User: The target is an SMI1/KNR4 family protein from Neolewinella.

Target sequence: MKFIDTEPDTSIEAIKQIETNHGIQFPSEYVRHILKYNGGSCSPDTFSFMEDGEKAESQIDYFHAVNSGDDYDLSRCIQDLNGEGRLNKYLIPIATDPLGNFVLISCRESDFGKIYFWDHENEFDNSYQPAYLSDTLNEFLNSLYS

Starting antibody Fv, with heavy (HC) and light (LC) chains each numbered sequentially: VH: EVQLQQSGPELVKPGASVKMSCKASGYSITEGEMHWVKQKPGQGLEWIGYIITLKDIIKYNEKFKGKATLTSDKSSSTAYMELSSLTSEDSAVYYCARTHKESYWGQGTLVTVSA VL: DIVMTQSPATLSVTPGDRVSLSCRASQSVHRHVHWYRQKSHESPRLLIKYVSFRASGIPSRFSGSGSGSDFTLSINSVEPEDVGVYYCQNYSPWGSTFGSGTKLEIK

Co-folded model of the target and the binder:
């Protein structure tokens, strides 16, 4: 697994500030990941998911970053999606694919740390549920292929 | 078939306000974002803001805060934009649009501000 | 604020020509770039979303490329109905910015 185009390293204090600002607690595995790789693209980058009973694929475009100040800034994404009620408060967008969809990590007590795929084109479909990807972030990253 | 039908042209005096409409058919305006875009004659496109009717979320381009007011009526599937304190700089065609998944644009509402 | 700079401002071509329209962002916008065509007296029409994905019903002669801050719309064989003004757009949940446009004309 190789990461490129990462942002400058971040700090535990910056991460805790995001948690405080948004009233959430990140899984420790995700905190460790951000401290090692703040944002960036990865190789391999392809993952599979189930959509309407059929296997589908997408790619990681970029991981959201702490204090990047651009479209992929983690705190801005949380504010504008979770804070505005577009996403569940506890389903945090940690990465985007090439079409503006999201990879989510759950901060909910019931499924803490699980990884999902969210297709933004289904945002307003009441029957839509994000597609399950893995039980943990490391499992998800290890499953990526070319 | 998705369509966005906008209200007709407006001729208004400086200092007045105007409210225009954008009626969605073929889908409900609760099923997405509705964007508004300004185009002065012979010029480019300028984003005004969007409204998400289902959740009463409204975002404005900072330039248009205090100038434009976005509202909607879920039961009639109609979005509205009101422009206040009109000047000649507000003379333009105004579009409503649902974009970046499937692109649907209204035909535009011409506003002419004239003494 | 992000500024989208398009070049050239006007492009005069002969049917069948291959053309490229440039769009440069003032900072990285990753893949949040979309392209529109506006024919005279018509509403804008989405051509390309997220840099390189053609919108529904858009002919294969249109393609997009680029990343970061430099983006290109290509038309591999211009047809007379392609006359119009082409706009690039950066879009995100917190806002949108259009470029100034490139006017495509037939000689």
């Amino acid at each position: 697994m190789k990461f490129i185009d990462t942002e400058p390293d971040t700090s535990i204090e910056a991460i805790k500030q995001i948690e405080t600002n948004h009233g959430i607690q990140f899984p420790s595995e995700y905190v460790r990941h951000i401290l090692k790789y703040n944002g960036g693209s990865c190789s391999p980058d392809t993952f599979s998911f189930m959509e309407d009973g059929e296997k589908a694929e997408s790619q990681i475009d970029y991981f959201h970053a702490v204090n990047s100040g651009d479209d992929y800034d983690l705190s801005r994404c949380i504010q504008d999606l979770n804070g505005e009620g577009r996403l569940n408060k506890y389903l945090i967008p940690i990465a985007t694919d090439p079409l503006g969809n999201f990879v989510l990590i759950s901060c909910r007590e019931s499924d803490f740390g699980k990884i999902y795929f969210w297709d933004h084109e289904n945002e307003f479909d009441n029957s839509y549920q994000p597609a399950y990807l893995s039980d943990t972030l490391n499992e998800f990253l290890n499953s990526l292929y070319s | 078939e998705v369509q966005l039908q906008q209200s007709g042209p407006e001729l208004v005096k400086p200092g007045a306000s105007v409210k225009m409409s954008c009626k969605a058919s073929g889908y409900s305006i609760t099923e997405g974002e509705m964007h508004w875009v300004k185009q002065k004659p012979g010029q480019g496109l300028e984003w005004i803001g969007y409204i998400i009717t289902l959740k009463d979320i409204i975002k404005y381009n900072e330039k248009f805060k205090g100038k434009a007011t976005l509202t909607s009526d879920k039961s009639s599937s109609t979005a509205y934009m009101e422009l206040s304190s009109l000047t000649s700089e507000d003379s333009a065609v105004y579009y409503c649009a649902r974009t970046h998944k499937e692109s649907y644009w209204g035909q535009g509402t011409l506003v002419t501000v004239s003494a | 604020d992000i500024v989208m700079t398009q070049s050239p401002a006007t492009l005069s071509v002969t049917p069948g020509d291959r053309v490229s329209l440039s769009c440069r962002a003032s900072q990285s916008v990753h893949r949040h770039v979309h392209w529109y065509r506006q024919k005279s007296h018509e509403s804008p029409r989405l051509l390309i979303k997220y840099v390189s994905f053609r919108a529904s019903g858009i002919p294969s002669r249109f393609s997009g490329s680029g990343s970061g801050s430099d983006f290109t719309l290509s038309i591999n064989s211009v047809e007379p109905e392609d006359v119009g003004v082409y706009y690039c757009q950066n879009y995100s949940p917190w806002g949108s910015t259009f470029g100034s446009g490139t006017k495509l004309e037939i000689k």

Advisor: All structures and outcomes discussed here are computed predictions, with no binding measurements behind them.

User: What does HC E33Q do?

Advisor: Predicted affinity decreases sharply. This CDR-H1 glutamate forms a salt bridge with target R86, whereas neutral glutamine only grazes target R86 and F124. Losing the charge pair is a likely cause, though LC K49 also loses its bridge to target E121. The starting design remains the current lead.

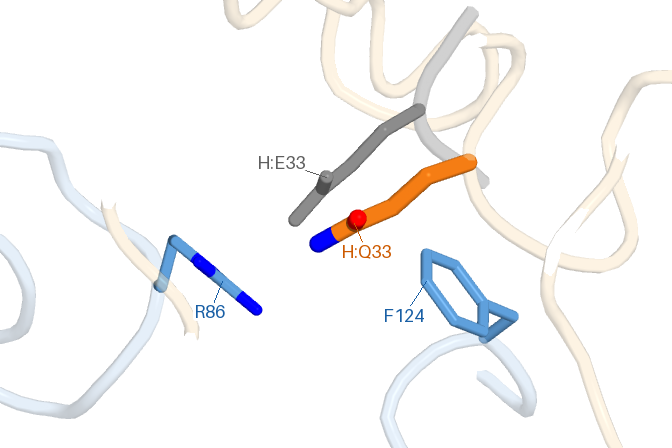
HC E33Q beside target R86 and F124, with the old side chain gray, the new one orange and target residues blue. Throughout, dashed lines are the polar contacts of just the one model drawn; the text counts only contacts that most of the models share.

User: And LC V29H, in CDR-L1?

Advisor: Predicted affinity is essentially unchanged. Valine skims target D71, while histidine rests against target D5 and Y62 and makes a backbone hydrogen bond to Y72. LC H30 and H32 lose aromatic packing, perhaps cancelling the gain. Valine stays.

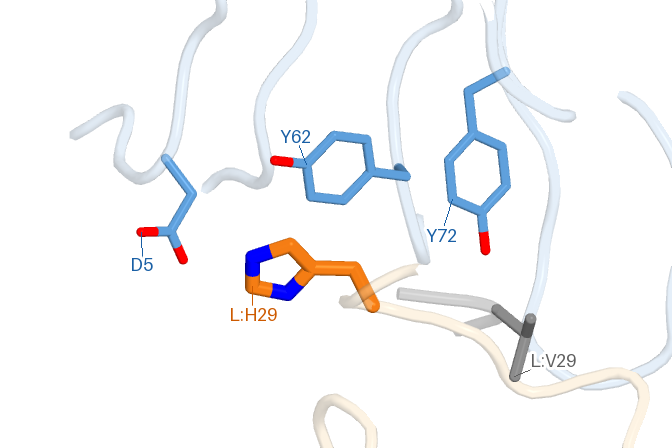
LC V29H with target D5, Y62 and Y72, the old binder overlaid on the new pose.

User: What about HC I52W?

Advisor: There is a large decrease in predicted affinity, so it is dropped. Isoleucine in CDR-H2 lies against target R86 and F124. Tryptophan also reaches target E123, but the pose shifts and HC E33 loses its salt bridge, suggesting the ring is too bulky.

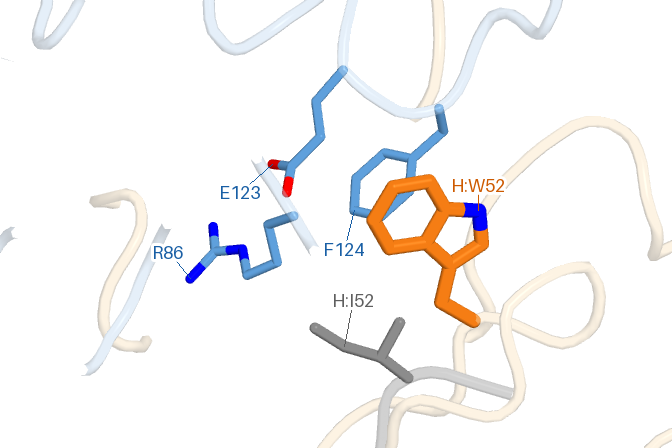
HC I52W with target R86, E123 and F124.

User: How does LC R31Y fare?

Advisor: It decreases predicted affinity. The CDR-L1 arginine contacts target D61 and P98, and tyrosine keeps only D61. A flexible, positive side chain probably suits this spot beside an aspartate better, and arginine is retained.

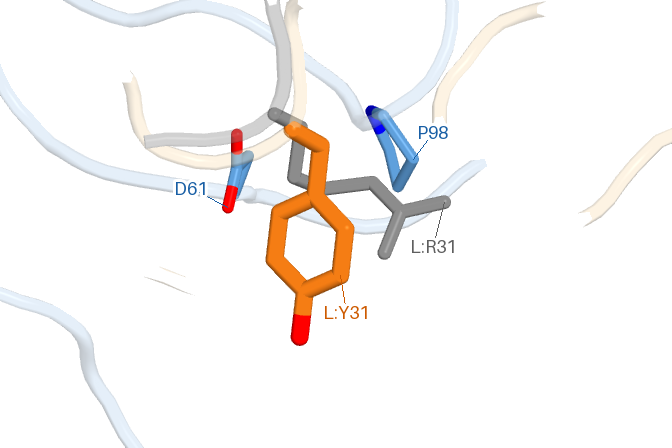
LC R31Y with target D61 and P98.

User: What happens with LC S28R?

Advisor: Predicted affinity increases, and this design becomes the current lead. Serine in CDR-L1 hardly reaches target D70, whereas arginine hydrogen-bonds to target Y62 and lies against both Y62 and Y72. The longer reach appears to outweigh a lost salt bridge between LC K49 and target E121.

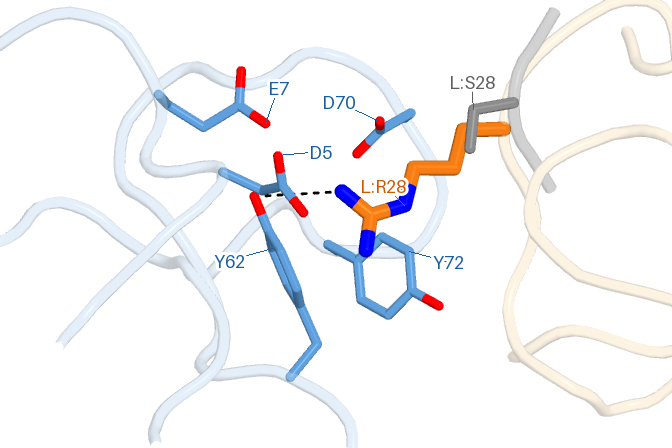
LC S28R among target D5, E7, Y62, D70 and Y72.

User: And LC P93G, in CDR-L3?

Advisor: Predicted affinity holds steady, so proline stays. Proline brushes target D80, and glycine brushes D71 and D80. LC Q27 and H30 gain hydrogen bonds to target D71 as LC W94 loses its packing there, possibly an even trade.

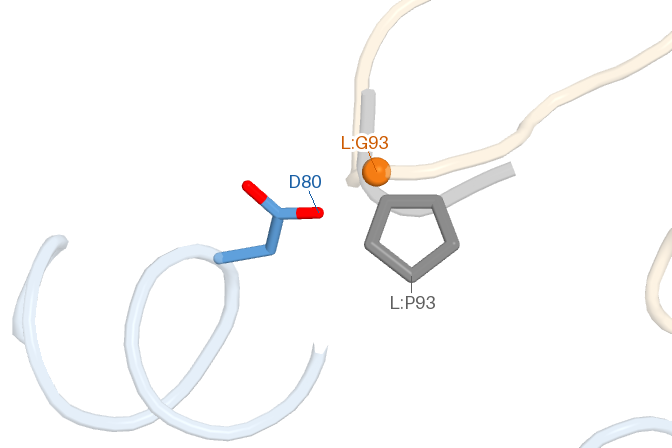
LC P93G near target D80.

User: What does HC I52W do in the current lead?

Advisor: Again predicted affinity decreases. Tryptophan adds target E123 to isoleucine's contacts, but HC L54 leaves target F124, and HC K55 loses its bonds to target R86 and E123. Crowding of the loop could explain both results. Isoleucine is kept.

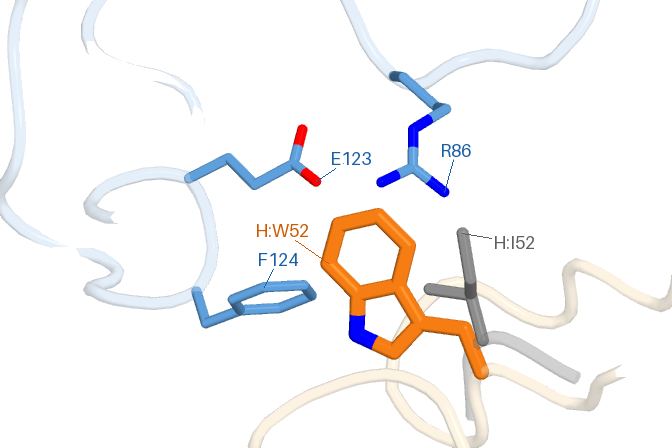
HC I52W beside target R86, E123 and F124.

User: How about LC R28K?

Advisor: It leaves predicted affinity about the same. Lysine trades arginine's contacts with target Y62 and Y72 for a salt bridge to target E7 and packing against D70. Either long, positive residue seems to serve, and arginine carries forward.

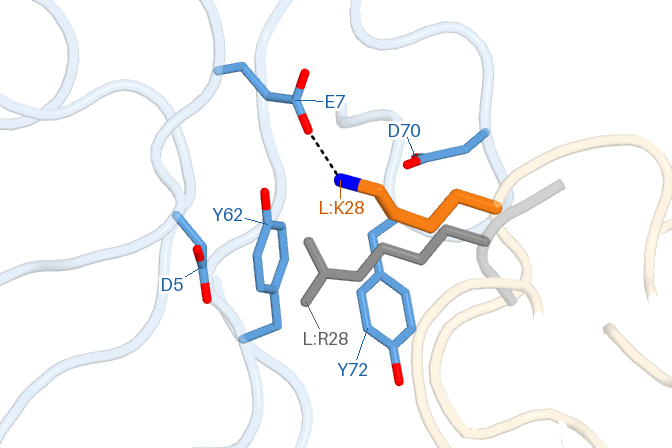
LC R28K among target D5, E7, Y62, D70 and Y72.

User: What comes of LC S92A?

Advisor: This substitution increases predicted affinity and joins the current lead. The CDR-L3 serine only grazes target D71, and alanine has no consistent target contact in this design, so the contacts do not explain the gain.

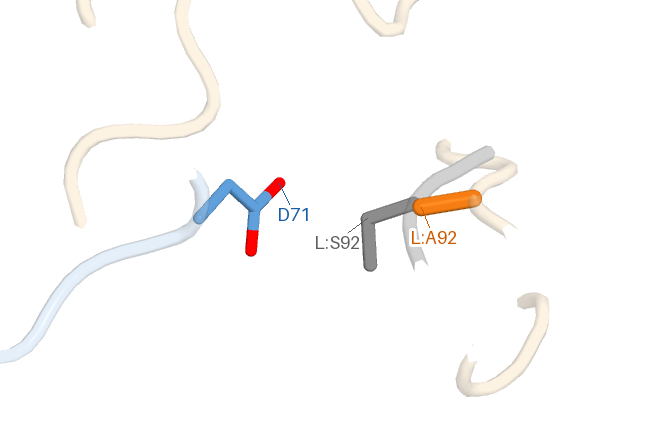
LC S92A near target D71.

User: And HC E33I?

Advisor: Predicted affinity hardly moves, and glutamate stays. Isoleucine gives up the salt bridge to target R86, but packs against target F124 and removes a negative charge near E123. That hydrophobic contact may supply compensation that glutamine, in an earlier background, does not.

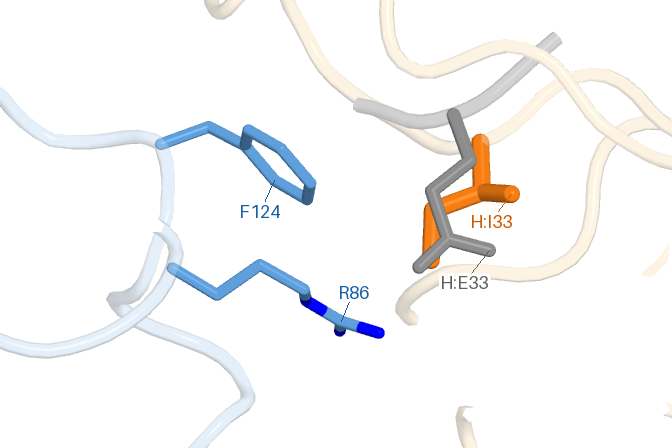
HC E33I with target R86 and F124.

User: What does LC R31Y do in this background?

Advisor: Predicted affinity decreases steeply, so it is set aside. Here arginine touches target D61 and P98 and also hydrogen-bonds to the P98 backbone. Tyrosine retains only D61, and losing that extra bond may explain the larger penalty.

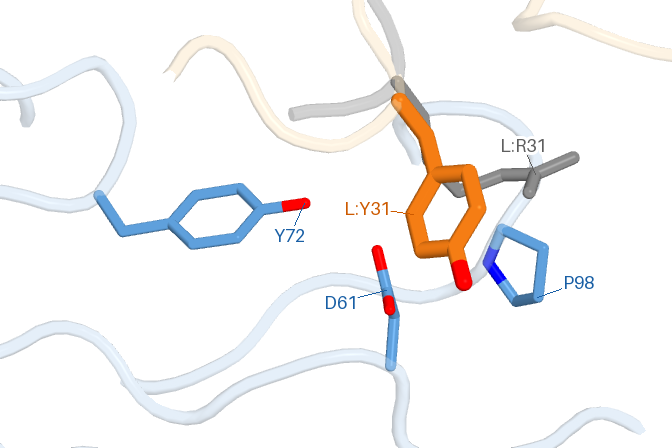
LC R31Y with target D61, Y72 and P98.

User: What about LC V51A, in CDR-L2?

Advisor: An increase in predicted affinity makes this design the current lead. Neither residue contacts the target consistently. Elsewhere, HC K59 gains packing with target E84, LC V29 meets target Y72, and LC Q27 hydrogen-bonds to the target D71 backbone, while LC H32 leaves D71. The effect is presumably indirect, perhaps through how the loops settle.

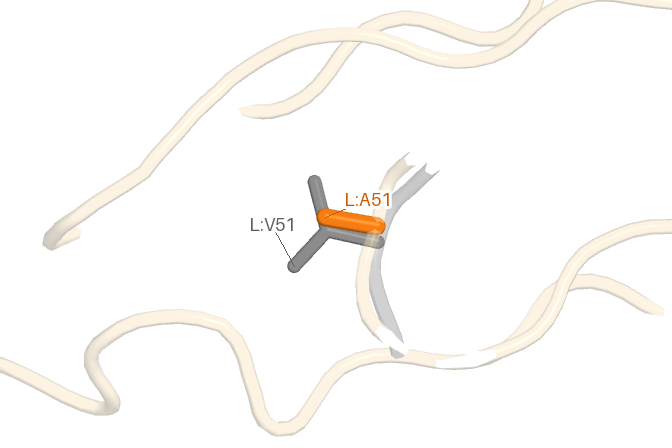
LC V51A, with no target residue close enough to draw.

User: How does HC Y50V turn out?

Advisor: Predicted affinity decreases greatly. The CDR-H2 tyrosine hydrogen-bonds to target R86, while valine makes no lasting contact, probably because it is short and lacks a hydroxyl. HC K55 also loses its bridge to target E123. Tyrosine remains.

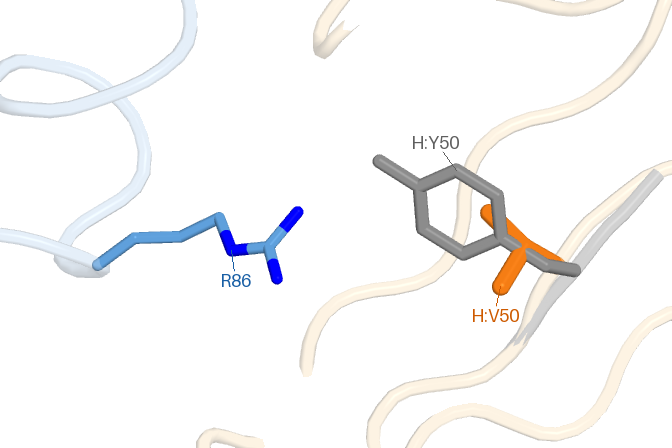
HC Y50V beside target R86.

User: And HC K55Q, in the same loop?

Advisor: There is no appreciable change in predicted affinity. Lysine hydrogen-bonds to the backbones of target G85 and R86 and pairs with E123, whereas glutamine merely skims target G85 and F124. HC E33 no longer sits near the like charge of target E123, which may offset the losses. Lysine stays.

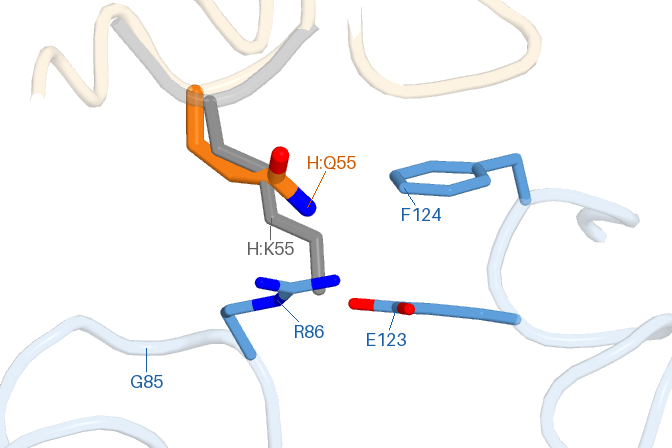
HC K55Q with target G85, R86, E123 and F124.

User: What does HC E31M do?

Advisor: Predicted affinity stays level, and the substitution is not kept. Methionine in CDR-H1 settles against target F124, which glutamate scarcely reaches. Several HC residues already contact that ring, so another may add little.

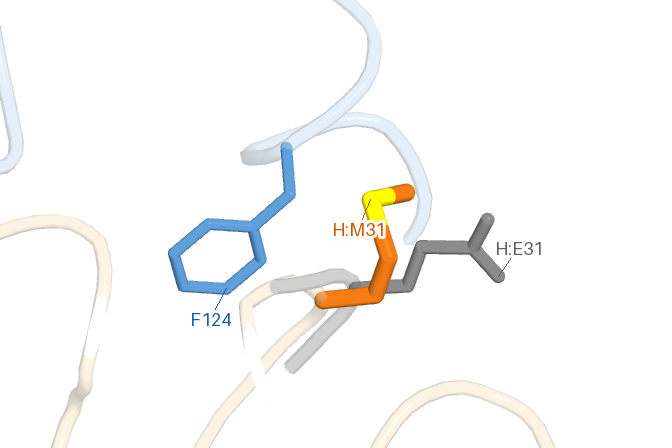
HC E31M beside target F124.

User: What about LC R28Y?

Advisor: With tyrosine, predicted affinity decreases. In the current lead, arginine forms salt bridges with target E7 and D70, while tyrosine only brushes D70 and Y72. HC K59 also loses target E84. Together with the lysine result, this suggests a preference for positive charge, and arginine stays.

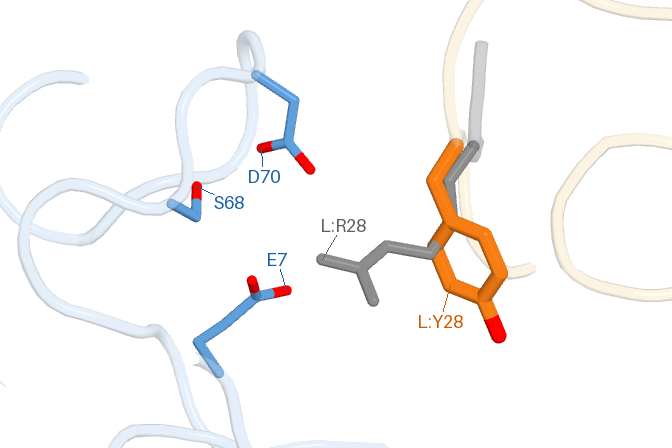
LC R28Y with target E7, S68 and D70.

User: Which design is best overall?

Advisor: It is LC S28R/V51A/S92A, with a large increase in predicted affinity over the start and a confidently modelled interface.

Its sequence: VH: EVQLQQSGPELVKPGASVKMSCKASGYSITEGEMHWVKQKPGQGLEWIGYIITLKDIIKYNEKFKGKATLTSDKSSSTAYMELSSLTSEDSAVYYCARTHKESYWGQGTLVTVSA VL: DIVMTQSPATLSVTPGDRVSLSCRASQRVHRHVHWYRQKSHESPRLLIKYASFRASGIPSRFSGSGSGSDFTLSINSVEPEDVGVYYCQNYAPWGSTFGSGTKLEIK

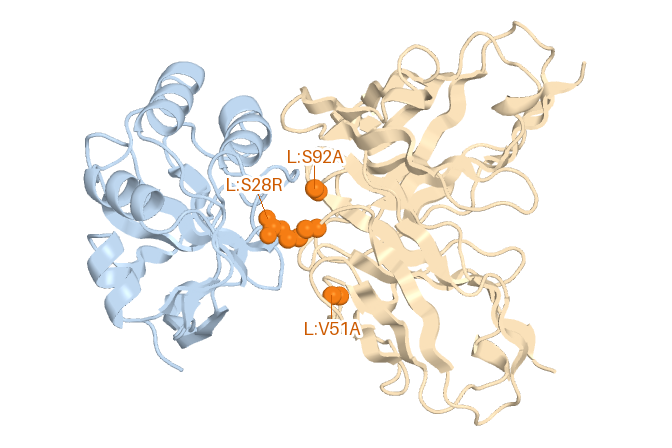
The whole complex, with the target pale blue, the binder pale orange and the LC S28R/V51A/S92A side chains as orange spheres.

User: What does this target want from a binder?

Advisor: The predictions favor a heavy chain fitted closely around target R86 and F124, with a hydrogen-bonding tyrosine at HC 50 and a medium-sized hydrophobic residue at HC 52. HC 33 accepts either glutamate for a salt bridge or isoleucine for packing.

On the light chain, they favor long, positive side chains facing the target's acidic residues: arginine or lysine at LC 28 near target E7 and D70, and arginine at LC 31 by target D61 and P98. Alanine is favored at LC 51 and 92 for less clear reasons, although LC A92 touches target Y72 in the best design. LC Y50, F53 and W94 supply aromatic packing, and HC K59 pairs with target D80 and E84, but these positions are untested.

The predictions disfavor glutamine at HC 33, valine at HC 50, tryptophan at HC 52 and tyrosine at LC 28 or 31. Extra contacts at one position seem to offer little when its neighbors lose theirs.